The target is an HPt domain-containing protein from Flavobacteriales.

Target sequence: MDKHYDLTYLHQVFHGQEAKVRRIVALFVARAEVLDRQMMSCIRQSRLFDLHPVATTLSAGVRMLGLTSLESLVQDIERCSKERVDMHRLPALVSQLHGSLNAVCQSMSQDLARS

Starting minibinder sequence: SDDDLELKDAVVLLEINEDDDTVTLHVLRRKGKKPVSITANADGEVEYEDEKEAKKIIKSMPAEFGFEDFEDFKKAKTIEDFGKAAKKYIKKNR

Predicted structure:
């Protein structure tokens, strides 16, 4: 797979200031790891309604960074938890998100280290 | 009547700059919107470009945006509150 994310928006809004873009990406990766742990905790503790605000926060970052491989998964988690439908799917959805999000964040971190 | 400042589709990030002893709130919005930065220093002074926008952002900042390590920032309702929280955070984490 060639790319898991797209930094075009960030380069545009920061006018190609690479150091700023790299800083913002690093901040997002750190935040995403926290959000992932929060979702896993919600599942472990059966606090399924608490998933909605966490998923909403992650969804904004997914769209901003073009994390297309995560888009449907985060949308399903957000919808199920917000609308309180098919909530039995949430454990599997969060487990799948954990693996995919970890892979994307590793890719971004590796690219930051090489620049 | 644009309610983009209610943060539903924005990425909110908190940046700690130890070299400058500042805390910056970045609000990144999509399409046609410039990033918003609200910066507080060690004296609790707050810098921003647009006061009305900064007030709306701080008042609307969701407590559950994954800011679990920044409890004092979750309770900030005003620009002054944000400055006080940043001052306290910087002093505590020097």
């Amino acid at each position: 797979m060639d790319k898991h994310y797209d930094l075009t928006y960030l380069h545009q809004v920061f006018h190609g200031q690479e150091a700023k873009v790299r800083r913002i990406v690093a901040l997002f990766v750190a935040r995403a790891e926290v959000l992932d742990r929060q979702m896993m905790s919600c599942i472990r503790q059966s606090r399924l309604f608490d998933l909605h605000p966490v998923a909403t926060t992650l969804s904004a970052g997914v769209r901003m960074l073009g994390l297309t491989s995560l888009e449907s998964l985060v949308q399903d988690i957000e919808r199920c938890s917000k609308e309180r439908v098919d909530m039995h799917r949430l454990p599997a959805l969060v487990s799948q998100l954990h693996g995919s999000l970890n892979a994307v964040c590793q890719s971004m971190s590796q690219d930051l280290a090489r620049s | 009547s644009d309610d983009d400042l209610e943060l539903k589709d924005a990425v909110v990030l908190l940046e700690i700059n130890e070299d400058d002893d500042t805390v910056t709130l970045h609000v990144l919005r999509r399409k046609g919107k410039k990033p918003v930065s609200i910066t507080a220093n060690a004296d609790g002074e707050v810098e921003y470009e647009d006061e009305k926008e900064a007030k709306k952002i701080i008042k609307s900042m969701p407590a559950e945006f994954g800011f679990e390590d920044f409890e004092d920032f979750k309770k900030a309702k005003t620009i002054e509150d944000f400055g006080k929280a940043a001052k306290k955070y910087i002093k505590k984490n020097r």

All structures and outcomes here were computed from predictions of the binding interface, not measured.

The first variant combined His26Phe and Glu68Asn in the binder. His26, on the second strand, had packed against target Ile24, while the loop residue Glu68 had no steady contact. The modelled interaction became far weaker, and the parent sequence was kept. No reliable binding pose emerged, and neither substitution could be blamed individually.

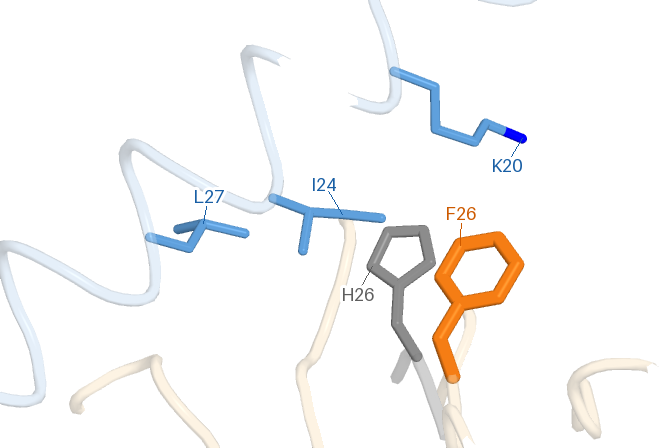
His26Phe near target Lys20, Ile24 and Leu27, with the old side chain gray, the new one orange and target residues blue. Only one of the repeated predictions is pictured each time, with dashes for its possible hydrogen bonds; the text goes by what most predictions agree on, which may be fewer bonds.

Lys8Gln and Gly66Tyr came next. Helical Lys8 had grazed target Thr56, and Gly66, in a loop, had brushed target Arg31, Val34 and Gln38. This pair greatly weakened the modelled interaction. The pose became uncertain, perhaps because a bulky ring did not fit where glycine had been.

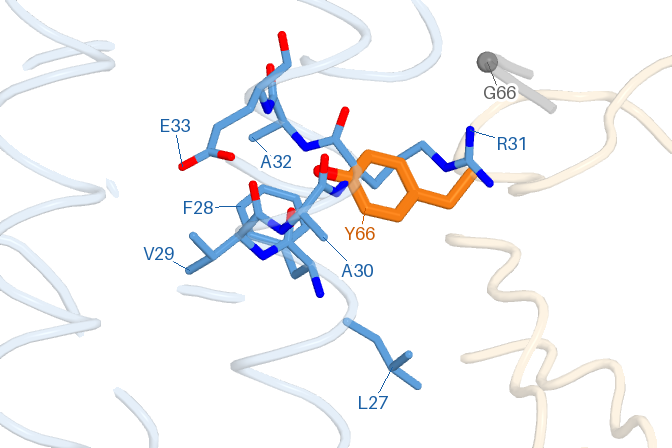
Gly66Tyr laid onto the parent's pose, near target Leu27, Phe28 and Arg31.

Leu13Met and Phe67Asn replaced two hydrophobic residues. Leu13, on the first strand, had packed against target Ile24, Leu27 and Arg31, and Phe67 against the same arginine. The modelled interaction was much weaker. Methionine exchanged the Arg31 contact for target Phe28, and Asn67 only skimmed the surface. Losing both residues' packing against Arg31 may explain the decline.

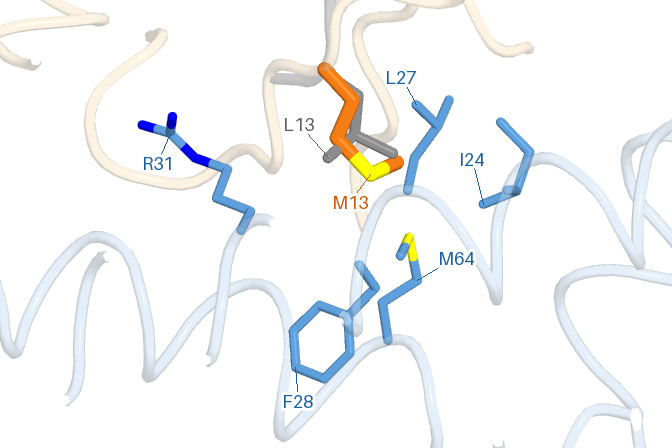
Leu13Met with target Ile24, Leu27, Phe28 and Arg31.

Leu28Tyr was paired with Lys31Tyr. On the second strand, Leu28 had rested against target Phe14 and Met64, while Lys31 had lightly touched target Tyr9. A far weaker modelled interaction followed, with no dependable pose. A large ring bearing a hydroxyl may have suited the hydrophobic site at position 28 poorly.

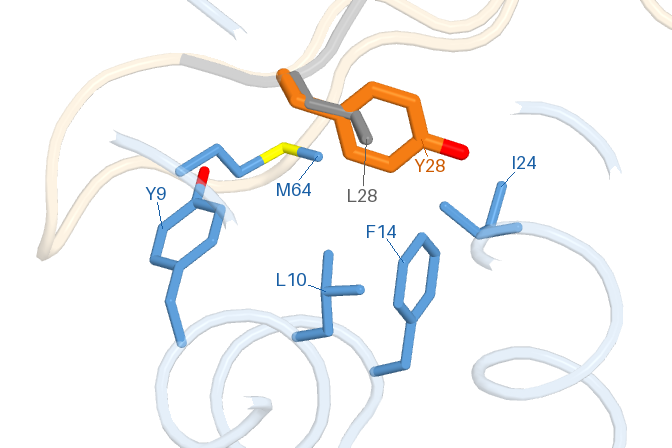
Leu28Tyr laid onto the parent's pose, near target Phe14, Ile24 and Met64.

Glu15Leu and Glu64Met removed two negative charges. Glu15, on the first strand, had packed against target Arg23 and Leu27 and formed a salt bridge with the arginine; Glu64 had grazed target Thr57. The modelled interaction weakened sharply, and the binder could not be placed reliably. Leucine cannot form that salt bridge, which plausibly contributed.

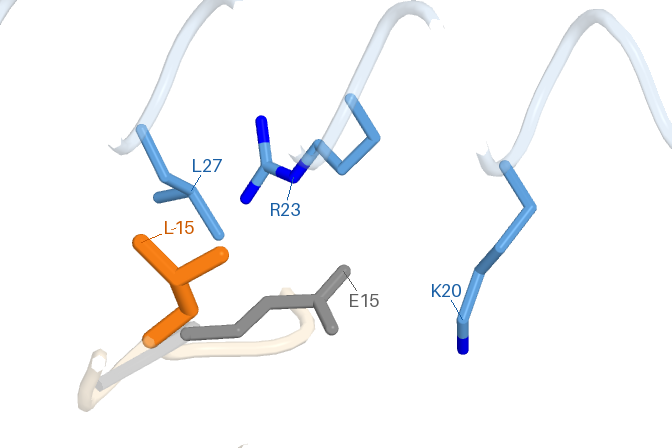
Glu15Leu laid onto the parent's pose, beside target Lys20, Arg23 and Leu27.

His26Val and Glu68Ile altered the histidine lying against target Ile24 and the glutamate that lacked a steady partner. Again the modelled interaction was much weaker and the pose unresolved. Valine may have been too short to reach Ile24, but its effect was inseparable from the loss of Glu68.

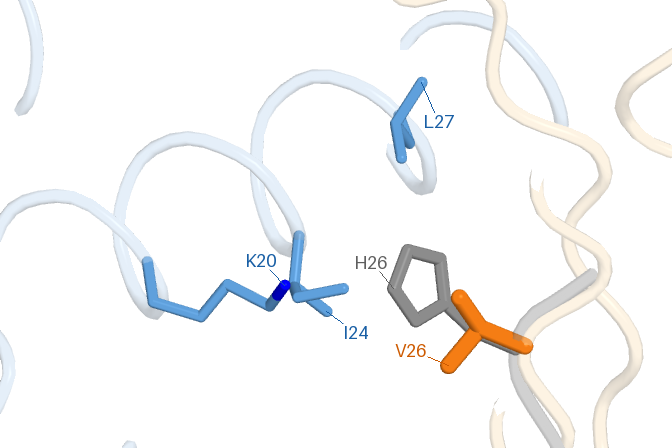
His26Val laid onto the parent's pose, near target Lys20, Ile24 and Leu27.

Asp9Ser came with Phe70Trp. Asp9, in the first helix, had formed a salt bridge with target Arg63, and Phe70 had brushed target Arg31. The result was a large weakening of the modelled interaction. Ser9 only grazed target Thr56, Ala60 and Arg63, and Trp70 found no steady contact. The missing charge pair was a likely cause.

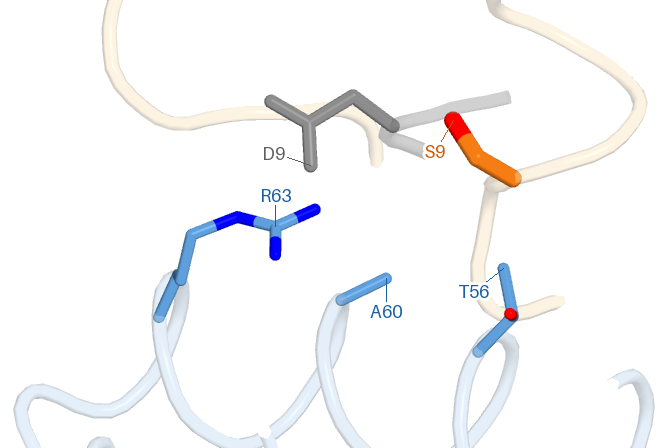
Asp9Ser with target Thr56, Ala60 and Arg63.

Arg29Glu and Glu68Asp changed two loops. Arg29 had made a backbone hydrogen bond to target Tyr9, whereas Glu68 had no regular partner. The modelled interaction grew far weaker, with no trustworthy pose. A backbone bond needs no particular side chain, so the old contacts did not explain this.

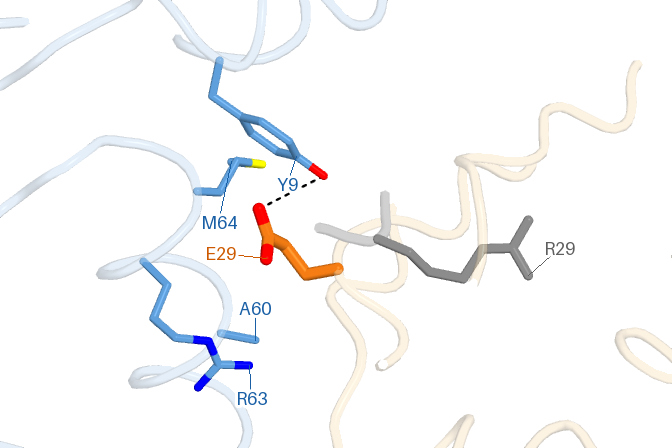
Arg29Glu near target Tyr9, Arg63 and Met64.

Arg30Phe and Phe65Leu replaced loop residues with only faint contacts, Arg30 with target Tyr9 and Met64, and Phe65 with target Arg31. The modelled interaction was weaker. Yet Phe30 packed against target Arg63 and Met64, Leu65 made a backbone hydrogen bond to Arg31, and binder Leu28 reached target Ile24. These added contacts left the decline unexplained.

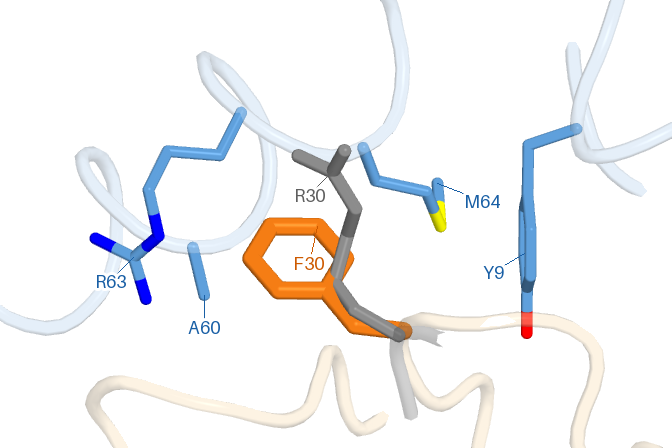
Arg30Phe with target Tyr9, Arg63 and Met64.

Glu64Asn and Phe70Tyr changed residues that had grazed target Thr57 and Arg31, respectively. The modelled interaction stayed about the same, and the parent sequence was retained. Asn64 gained a backbone hydrogen bond to Thr57, while Tyr70 had no steady contact. Both positions seemed peripheral enough to tolerate these substitutions.

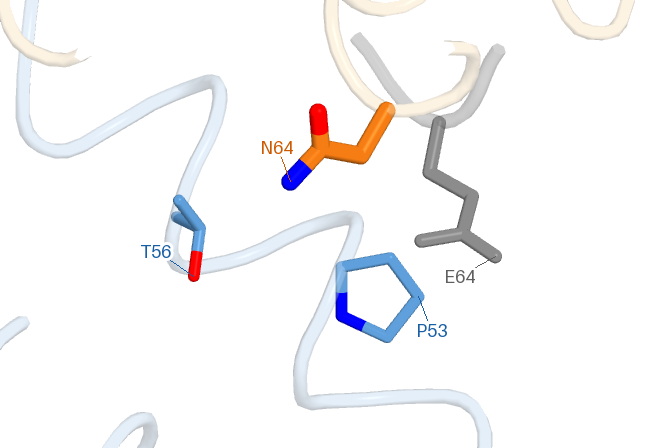
Glu64Asn near target Pro53 and Thr56, with the old binder laid onto the new pose.

Ala10Asp accompanied Leu28Phe. Ala10 had lightly touched target Ala60, and Leu28 had packed against target Phe14 and Met64. This variant's modelled interaction was far weaker. Asp10 merely brushed target Arg63, while Phe28 added packing on target Tyr9 and Leu10. The pose shifted: binder Leu13 reached Met64, but Asp9 lost its salt bridge, Glu15 left target Leu27, and His26 left target Ile24. The larger ring may have levered the binder out of position.

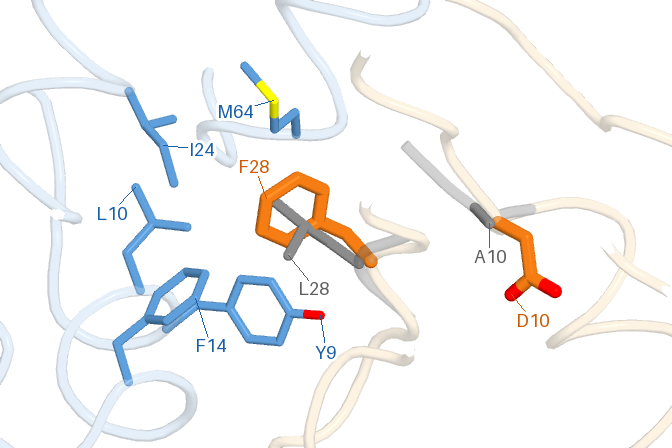
The Leu28Phe and Ala10Asp variant near target Tyr9, Leu10, Phe14 and Met64, with the old binder laid onto the new pose.

Leu13Glu was combined with Lys33Arg. Leu13 had lain against target Ile24, Leu27 and Arg31, and Lys33 had skimmed target Tyr9 and Val13. The modelled interaction fell off steeply, leaving no credible pose. Burying a carboxylate among hydrophobic side chains is costly, making Leu13Glu the likelier cause.

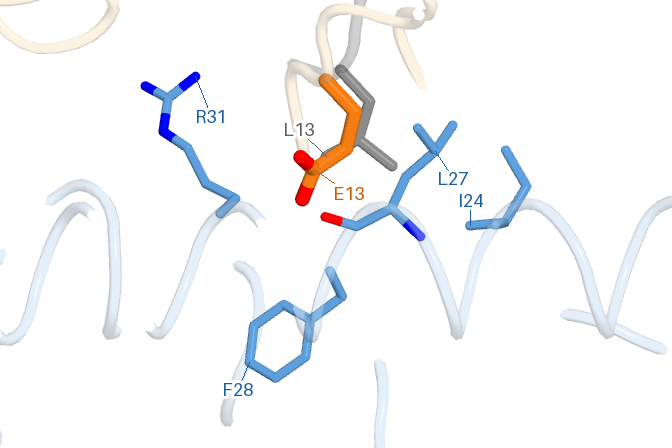
Leu13Glu with target Ile24, Leu27, Phe28 and Arg31.

His26Phe and Leu28Ile changed neighbors on one face of the second strand, which had packed against target Ile24 and against target Phe14 and Met64, respectively. The modelled interaction became stronger, and this variant became the parent sequence. Both residues kept their contacts, Phe26 adding target Leu27, and Ile28 adding target Leu10 and Ile24. Binder Gly32 gained a backbone hydrogen bond to target Tyr9, though Glu15 lost its packing on target Arg23. Together, the ring and the strand-favoring isoleucine probably covered the hydrophobic patch better. His26Phe had also been in the first variant, so its partner substitution evidently mattered.

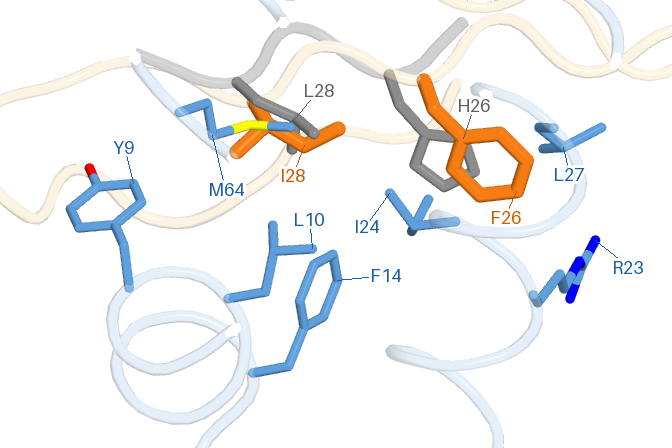
Leu28Ile and His26Phe with target Leu10, Phe14, Ile24, Leu27 and Met64.

Arg29Ile and Glu68Tyr were made in this new parent, where Arg29 had a backbone hydrogen bond to target Tyr9 and Glu68 grazed target Gln38. The modelled interaction was much weaker, and the pair was discarded. No reliable pose remained, as in every variant that replaced Glu68. That hinted at a role beyond its sparse contacts, although it was never changed alone.

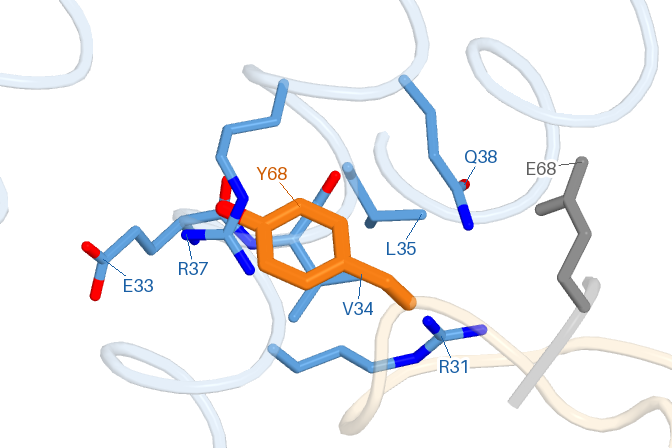
Glu68Tyr laid onto the parent's pose, near target Arg31, Val34 and Gln38.

Glu64Asp was paired with Gly66Asn. In this parent, Glu64 had packed against target Pro53, and Gly66 had brushed target Arg31. The modelled interaction hardly changed, so the parent sequence stayed. The shorter Asp64 only grazed Pro53, and Asn66 still touched Arg31 lightly, apparently adding little.

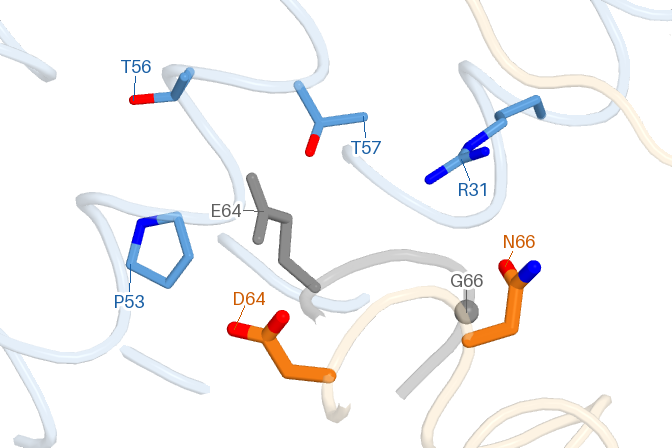
Gly66Asn and Glu64Asp with target Arg31, Pro53, Thr56 and Thr57.

Ser37Glu was then combined with Gly66Asn. Ser37, on the third strand, had no steady contact, and Gly66 had only skimmed target Arg31. This pair strengthened the modelled interaction and was kept. Glu37 formed a salt bridge with target Lys20, while Asn66 made a backbone hydrogen bond to Arg31 and a hydrogen bond to target Gln38. Since Gly66Asn had brought no gain alongside Glu64Asp, the new charge pair may have been important, though both substitutions could have contributed.

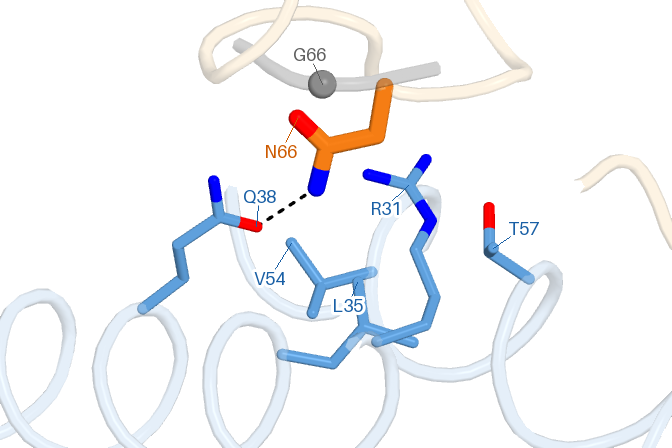
Gly66Asn with target Arg31, Gln38 and Thr57.

That variant was the best overall. It carried His26Phe, Leu28Ile, Ser37Glu and Gly66Asn, and its confidently modelled interaction was far stronger than that of the starting design.

Final sequence: SDDDLELKDAVVLLEINEDDDTVTLFVIRRKGKKPVEITANADGEVEYEDEKEAKKIIKSMPAEFNFEDFEDFKKAKTIEDFGKAAKKYIKKNR

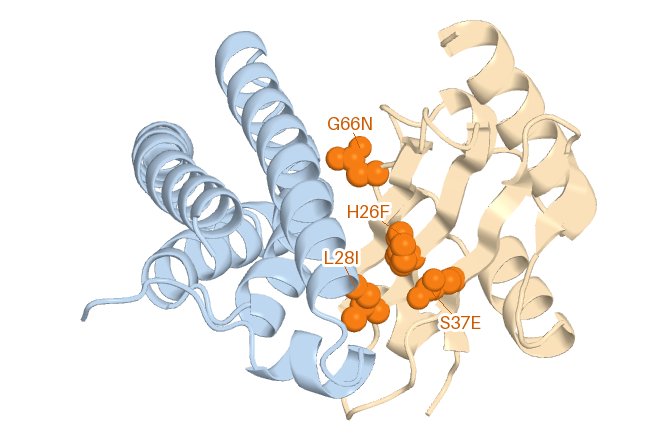
The final complex, with the target pale blue, the binder pale orange and the substituted side chains as orange spheres.

For this target, the predictions favor a hydrophobic strand surface laid across its helices. Binder Val11 covered target Ala60 and Met64; Leu13 and Phe26 shared target Ile24 and Leu27; and Ile28 met target Leu10, Phe14, Ile24 and Met64. The nearby loop residue Pro35 added packing on target Val13 and Phe14.

Around this core, the predictions favor acidic side chains at binder positions 9, 15 and 37, facing target Arg63, Arg23 and Lys20. Loops completed the interface, with binder residues 29 to 32 making backbone hydrogen bonds to target Tyr9, and Phe65, Asn66 and Glu68 hydrogen bonding to target Arg31 or Gln38.

The predictions argue against aromatic rings at binder positions 28 and 66, against removing the acids at 9 and 15, and against replacing Leu13, Arg29, Phe67 or Glu68. Because every substitution was tested in a pair, each of these warnings remains an inference.